User: What chemical problem does this site on a glycosyltransferase from Photobacterium leiognathi pose for a 94-residue minibinder?

Target sequence, possibly a single domain: MRKIELSVLISLYKGEKGLFLSDALSSIEVQTVQPDEVIIVHDGPLTEELYDTLNAWRCRLPIKDVILEKNVGLGFALNEGLKNANMT

Starting binder: QRLLRVRAHIPPGRRRELLDPDDPRVEANRRALAEAIDRAERIAERRDAPLDLEIYIEPEDDEDDERLLRVRRQLYPRAPGRPRPPATVRLRRQ

This is the structural model for those sequences.
Amino acid sequence: MRKIELSVLISLYKGEKGLFLSDALSSIEVQTVQPDEVIIVHDGPLTEELYDTLNAWRCRLPIKDVILEKNVGLGFALNEGLKNANMT
Amino acid sequence: QRLLRVRAHIPPGRRRELLDPDDPRVEANRRALAEAIDRAERIAERRDAPLDLEIYIEPEDDEDDERLLRVRRQLYPRAPGRPRPPATVRLRRQ
Repeated sequence: MRKIELSVLISLYKGEKGLFLSDALSSIEVQTVQPDEVIIVHDGPLTEELYDTLNAWRCRLPIKDVILEKNVGLGFALNEGLKNANMT
Repeated sequence: QRLLRVRAHIPPGRRRELLDPDDPRVEANRRALAEAIDRAERIAERRDAPLDLEIYIEPEDDEDDERLLRVRRQLYPRAPGRPRPPATVRLRRQ
């Protein structure tokens, strides 16, 4: 039996709250099957609140950043994140 | 056997970009998301690995439930004779 490969994709933009991000990351951490990667798409520059939240979680989850210079919108950001989820 | 599971978390402040029929960005965003789903399915096929794609959007009211069902239908259009994508899109509410 082969191991389950799990990628989690989260798109963030500056309007997002740190509590939502923390809750989403916590819900991932408590699962029995841990993700091989947690792809965080920065859809444009984020707030210090979001950067602080991400940094607090980097040692607990395998975070991979995909940084977009400008906000491109939810669907486009998710598409960019998916391109990076399967680079193996 | 590998299972490729992709979980997309949609922030509350962004749900109108997918759900509000009067938002001029909705159609472009839905098309981009459909393209992202299609890409994930092609990768899963190439790896010979099942795909379990989950999209989590917290609805604010019953109208959002209906809008979410419409988004799901747009992501998987009913085209007779076309191969159906192997991925499953699940819309969840808390």

Reply: The site combines a strand, whose backbone offers hydrogen bonds, with helices where oily side chains sit among polar ones. A binder has to cover the oily surface without leaving buried polar groups unpartnered. This one lays its first strand along the target's, with two helices alongside. Every structure and binding effect here is computed rather than observed.

User: Where does a binder with the swaps A8V and H9I land relative to the start?

Reply: Far above it in the predictions, so it becomes the current lead. Both sit in the binder's first strand. A8 only grazes target L9 and L78, whereas valine rests against them. Isoleucine keeps the backbone hydrogen bond from H9 to target L9 and contact with target I10, while trading target A24 for V8 and I28. Branched, oily side chains probably suit both the strand and these neighbours, though the swaps share the credit.

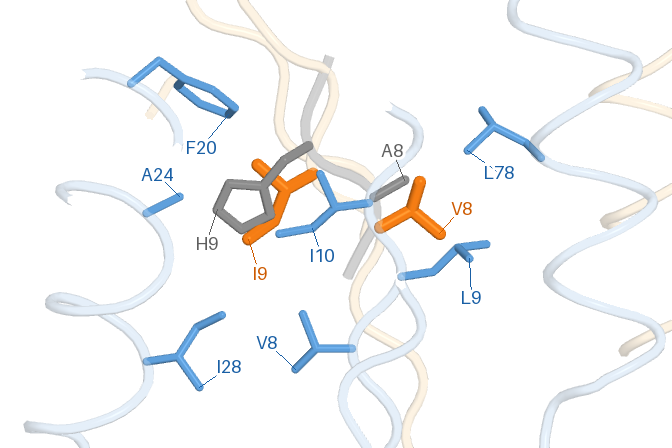
A8V and H9I near target V8, L9, I10, I28 and L78, with old side chains gray, new ones orange and target residues blue. Each close-up shows one of several predicted models, with close polar atoms joined by dashes; the text follows the consensus of the predictions, so the two can differ.

User: How does E17K affect the favourability of binding?

Reply: The predicted favourability drops sharply. E17, in the binder's first helix, touches target L74 and hydrogen-bonds to its backbone. Lysine gives up both and lies against target Y13. The likely reason is that glutamate can accept a hydrogen bond from a backbone NH, which lysine's charged tip cannot.

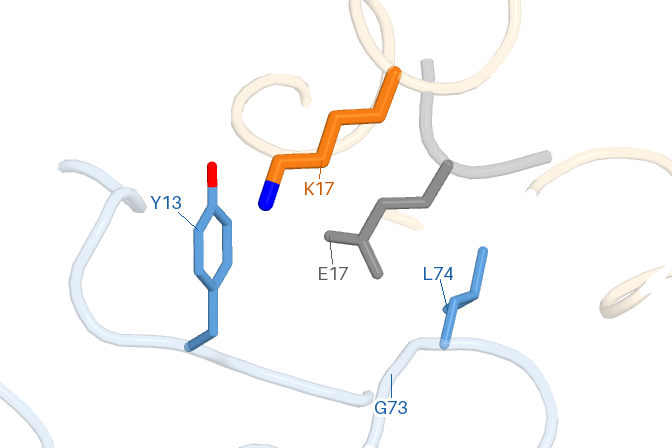
E17K near target Y13, G73 and L74.

User: Briefly, Q1Y with I9A, and binding?

Reply: Predicted to impair it greatly. The binder's first residue goes from brushing the target's N-terminus to making no lasting contact. Alanine at 9 keeps the backbone bond but loses target V8, I10 and I28. That uncovered oily patch is the likelier cause, although I9A is not tested alone.

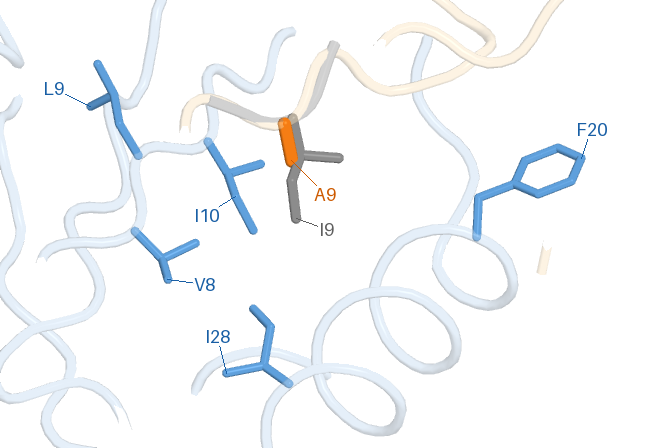
I9A near target V8, I10 and I28.

User: Does A36L weaken or strengthen the grip?

Reply: It strengthens the predicted grip greatly and joins the current lead. In the binder's second helix, A36 touches only target N79. Leucine also reaches target L78 and L82, and binder I43 now meets L82 too. The longer side chain seems to fill an oily space between the helices that alanine leaves open.

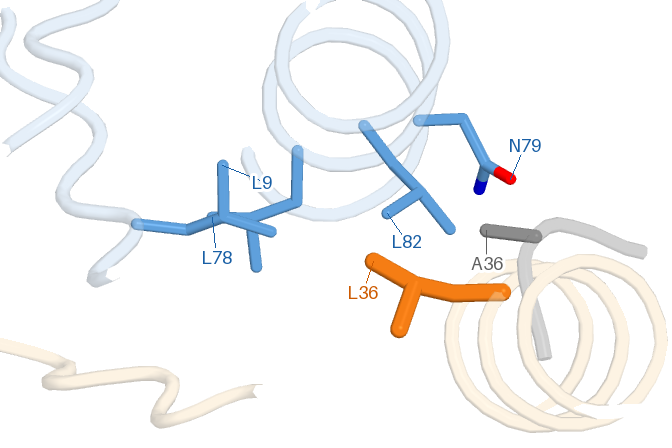
A36L near target L78, N79 and L82.

User: Where does a design with R5S, V6I, A32G and E41G land?

Reply: About level with the current lead in the predictions, so none is kept. Serine at 5 loses target I4 but preserves the backbone bonds to target E5 and S7. Position 6 touches target M87 either way. Glycine at 32 gives up target G75 while retaining its backbone bond to N79, and position 41 stays clear of the target. Most of the interface survives.

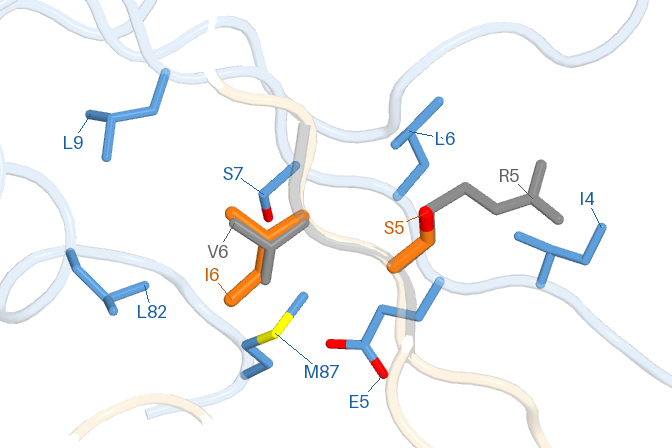
R5S and V6I near target I4, E5, L6, S7 and M87.

User: What do I9E and A32I do to the favourability of binding?

Reply: It goes down, as modelled. Glutamate at 9 retains the backbone bond and target I10 but loses target V8 and I28. Isoleucine at 32 adds contact with target F76. A charge beside oily residues is plausibly the cost, in keeping with the I9A design, but A32I could contribute.

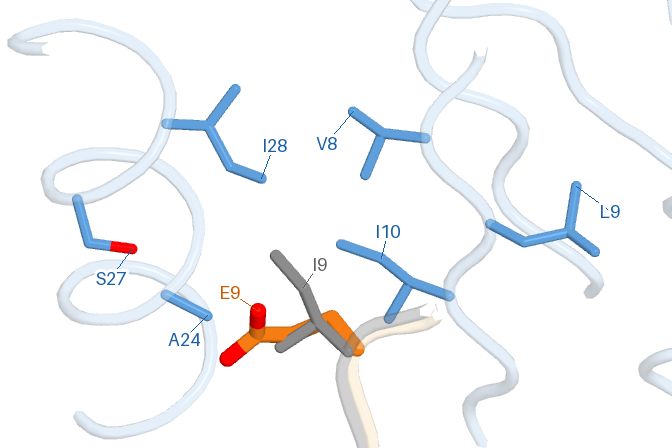
I9E near target V8, I10 and I28.

User: In short, R2H, V6I, L36K and R47Q?

Reply: Predicted binding suffers badly. Binder R2 and R47 both lose their salt bridges to target E5, and position 47 also loses its bond to the backbone of target M87. Lysine at 36 lets go of target L78 and brings a charge near L82, while isoleucine at 6 shifts from target M87 to L82. The lost ion pairs and the lysine are both credible causes.

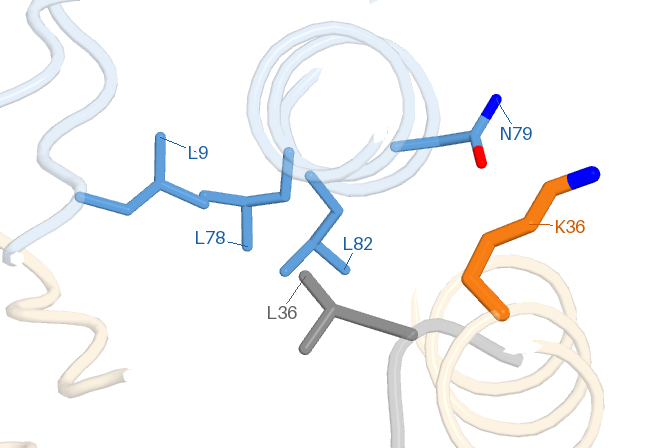
L36K near target L78, N79 and L82.

User: Does R5S alone loosen or tighten the grip?

Reply: Neither: the predicted grip is essentially unchanged, and the current lead stays. Serine drops target I4 but still touches L6 and bonds to the backbone of E5 and S7. Strand pairing uses main-chain atoms, which probably makes the long arginine dispensable.

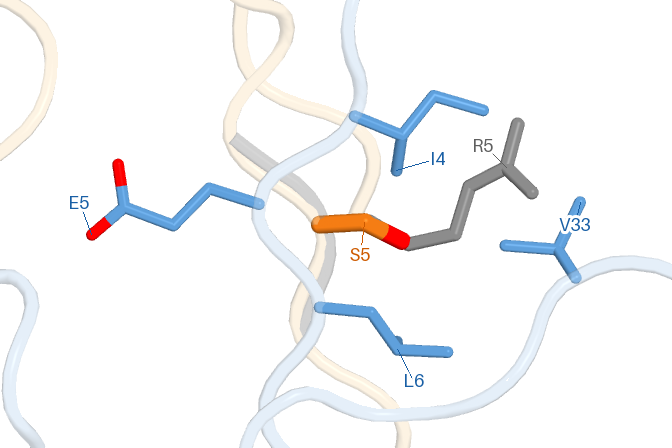
R5S near target I4, E5 and L6.

User: How does a design with R2K, L4F, V6I and G13Q compare with the current lead?

Reply: It is predicted to fall below it. Lysine at 2 preserves the salt bridge to target E5, but position 4 loses its contact with E5 and position 6 slips off target M87. In the binder's first helix, glutamine at 13 touches target G15 and E16 but forfeits glycine's backbone bonds to Y13 and E16. A side chain there may obstruct a close approach, though no swap is isolated.

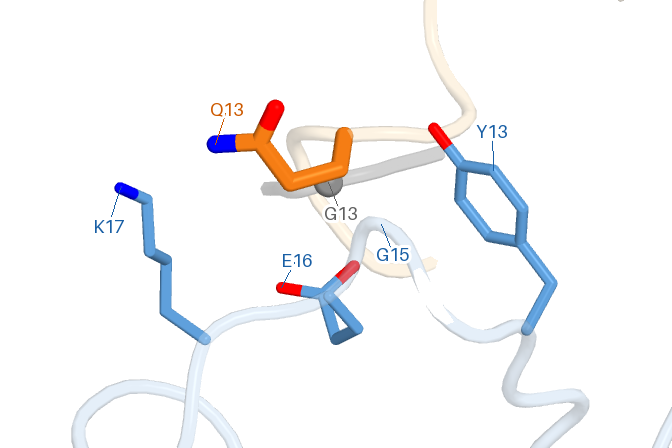
G13Q near target Y13, G15 and E16.

User: Is binding more or less favourable with R7M and L36Y?

Reply: Much less, by prediction. Methionine at 7 keeps the strand's backbone bonds to target S7 and L9. Tyrosine at 36 holds target L82 and reaches L9, but leaves L78 and N79. The rigid ring may fit poorly where leucine sits well, although R7M could share the blame.

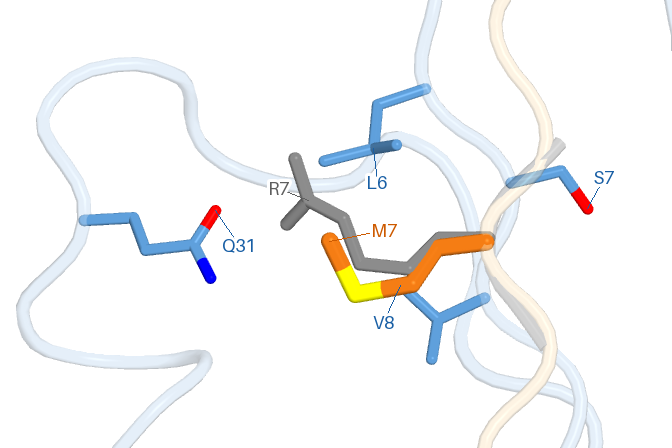
R7M near target L6, S7, V8 and Q31.

User: Briefly, A32G and binding?

Reply: No appreciable predicted effect, so the current lead stands. Removing the methyl group costs the contact with target G75, but the backbone bond to target N79 persists, and binder E35 now touches N79. The methyl apparently adds little.

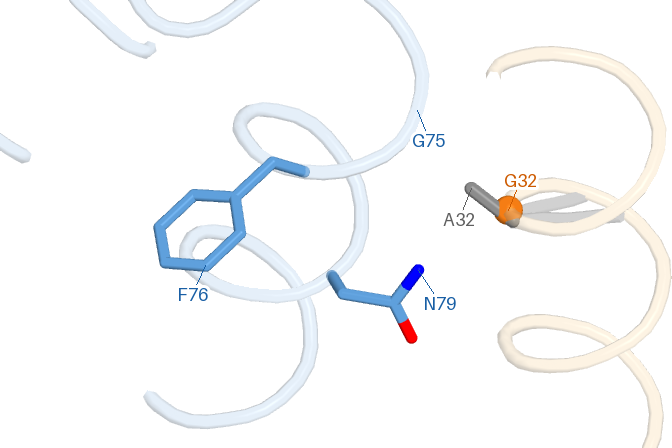
A32G near target G75, F76 and N79.

User: What happens to the grip with P11N, E17Y, L36I and A40W?

Reply: It weakens greatly in the model. Asparagine at 11, in the loop after the binder's first strand, keeps target E16 but loses I10. Tyrosine at 17 lacks the bond to target L74, and isoleucine at 36 keeps target L78 and L82 but not N79. Tryptophan at 40 gains contact with target L82 and A85. The missing L74 bond echoes E17K, though it may be only part of the cost.

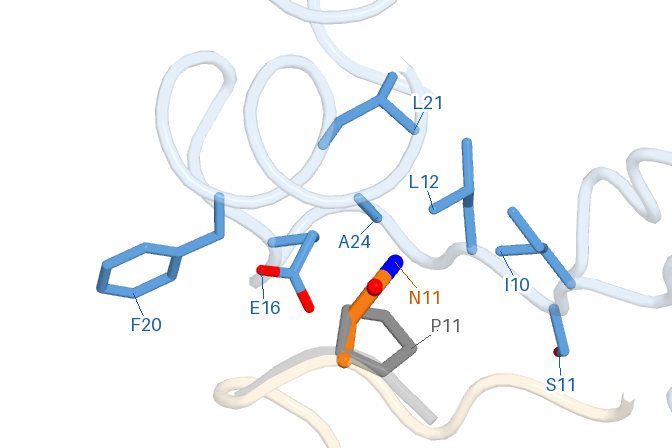
P11N near target I10, E16 and F20.

User: Where do R5S and A32G together land?

Reply: On par with the current lead in the predictions, so it is not replaced. Contacts with target I4 and G75 go, while the backbone bonds to target E5, S7 and N79 remain. These positions again appear to work mainly through the backbone.

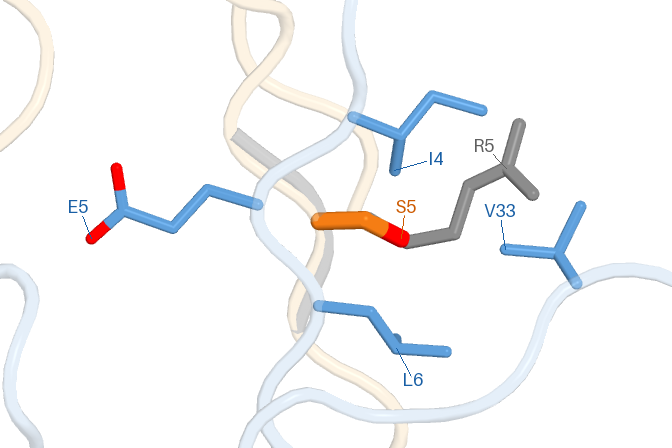
R5S near target I4, E5 and L6.

User: How does favourability respond to R5S, R14G, A32G and Y56I?

Reply: It rises in the predictions, and all four enter the current lead. R5S and A32G keep their backbone bonds and are neutral as a pair, which points to R14G, Y56I or the combination. In the first helix, R14 hydrogen-bonds to target S11, forms a salt bridge with D43 and touches Y13 and L74. Glycine merely skims target E16 and L74, while binder L18 gains contact with L74. Position 56, in the second strand, has no lasting target contact either way. Burying arginine may cost more than its bonds repay, but the contacts do not clearly explain the gain.

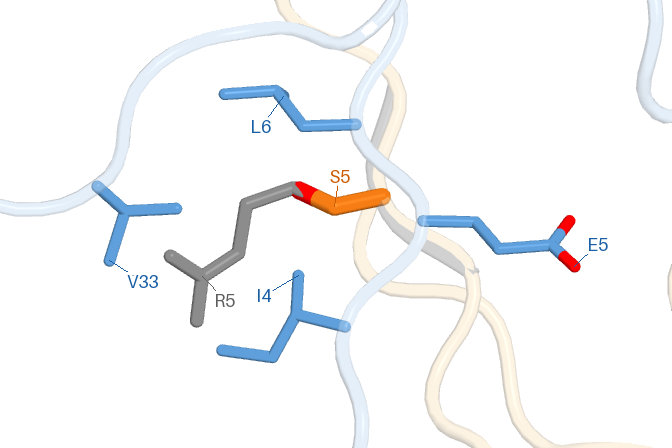
R5S near target I4, E5 and L6.

User: In brief, L4I, V8P, E17Q and L51F?

Reply: Predicted binding is severely impaired, and the binder cannot be placed reliably, so its new contacts are unknown. In the current lead, L4 touches target E5 and M87, V8 meets L9 and L78, E17 bonds to L74, and L51 grazes M87. Proline lacks a backbone NH and tends to disrupt strands, making V8P one suspect.

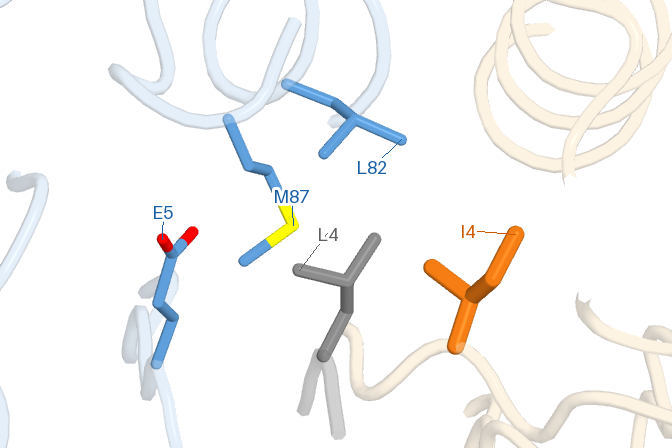
L4I near target E5, L82 and M87, with the variant laid onto the earlier design's pose.

User: Do G14K, L33Q, E35R and E58P weaken or strengthen the grip?

Reply: They are expected to weaken it greatly. Lysine at 14 reaches target Y13 and L74, while neighbouring binder G13 loses its bond to Y13. Glutamine at 33 gives up a faint contact with target L78, position 35 still touches N79, and proline at 58 leaves A24. A long, positive side chain at 14 may be unwelcome, as with arginine, but the other swaps cloud that reading.

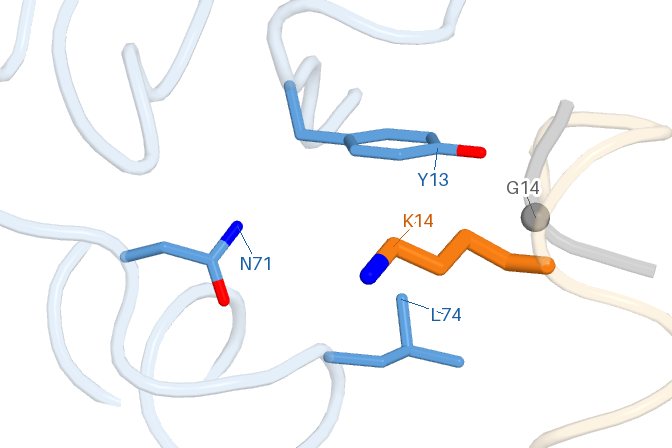
G14K near target Y13, N71 and L74.

User: Where does a design with R7L, R39L, R47M and L51I land?

Reply: Far below the current lead in the predictions, with no dependable placement on the target. Before the swaps, R7 pairs with the target strand, R39 hydrogen-bonds to target N79, R47 bonds to E5 and M87, and L51 skims M87. Oily replacements cannot make the side-chain bonds of R39 or R47. That may outweigh any relief from removing R39's charge beside target K83.

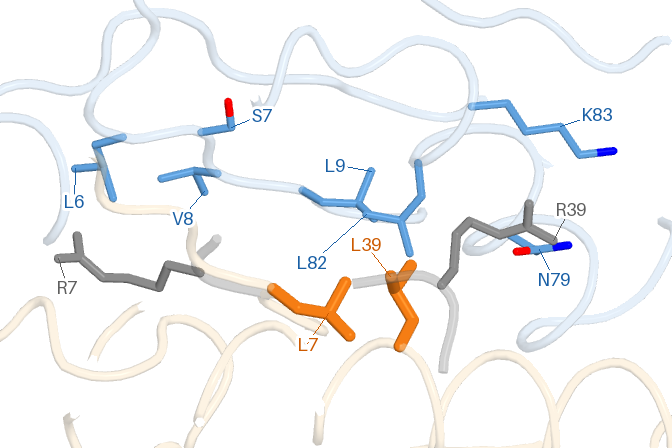
R7L and R39L near target L6, S7, L9, N79, L82 and K83.

User: How do V6I, N29H, R46Q and E60Q affect favourability?

Reply: It goes down in the model. Positions 6 and 60 keep their partners, target L82 and M87 for the former and F20 for the latter, and position 46 loses only a glancing touch on target T88. Histidine at 29, in the second helix, meets target G73 but lacks asparagine's bonds to the backbone of L74 and G75. That is the most plausible cause, though it is not isolated.

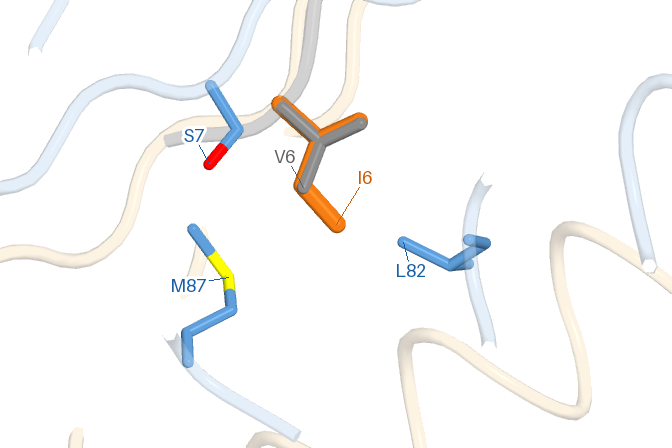
V6I near target S7, L82 and M87.

User: Which design is best overall, and what does this target want?

Reply: The best carries R5S, A8V, H9I, R14G, A32G, A36L and Y56I. It is predicted to bind far better than the start, with a confidently modelled interface.

Its sequence: QRLLSVRVIIPPGGRRELLDPDDPRVEANRRGLAELIDRAERIAERRDAPLDLEIIIEPEDDEDDERLLRVRRQLYPRAPGRPRPPATVRLRRQ

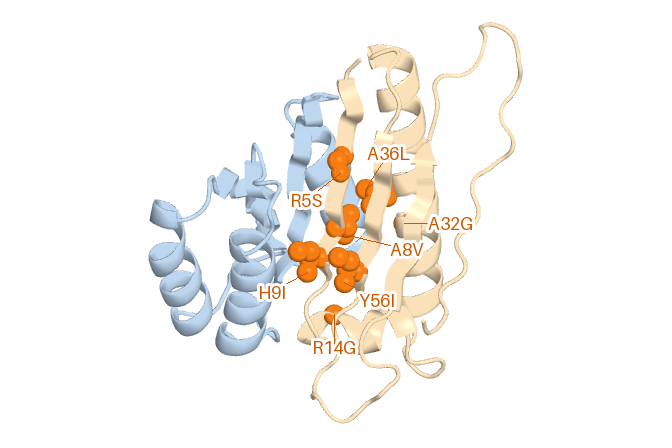
The whole final complex, with the target pale blue, the binder pale orange and side chains that differ from the start as orange spheres.

The predictions favour a binder strand paired along target K3 to L9, with branched, oily residues at binder 8 and 9 covering target V8, L9, I10, I28 and L78. They also favour leucine at binder 36 against target L78 and L82.

Polar anchors surround this core. Binder E17 has the clearest support, bonding to the backbone of target L74. Evidence from combined swaps suggests also keeping binder N29 for target L74 and G75, R39 for N79, R2 and R47 for E5, and G13 for its close approach to Y13 and E16. Binder 5 and 32 tolerate small residues, and so does 14, at least in this combination.

The designs that fare worse suggest avoiding alanine or glutamate at binder 9, lysine or tyrosine at 36, proline within the pairing strand, and swaps that strip away the polar anchors.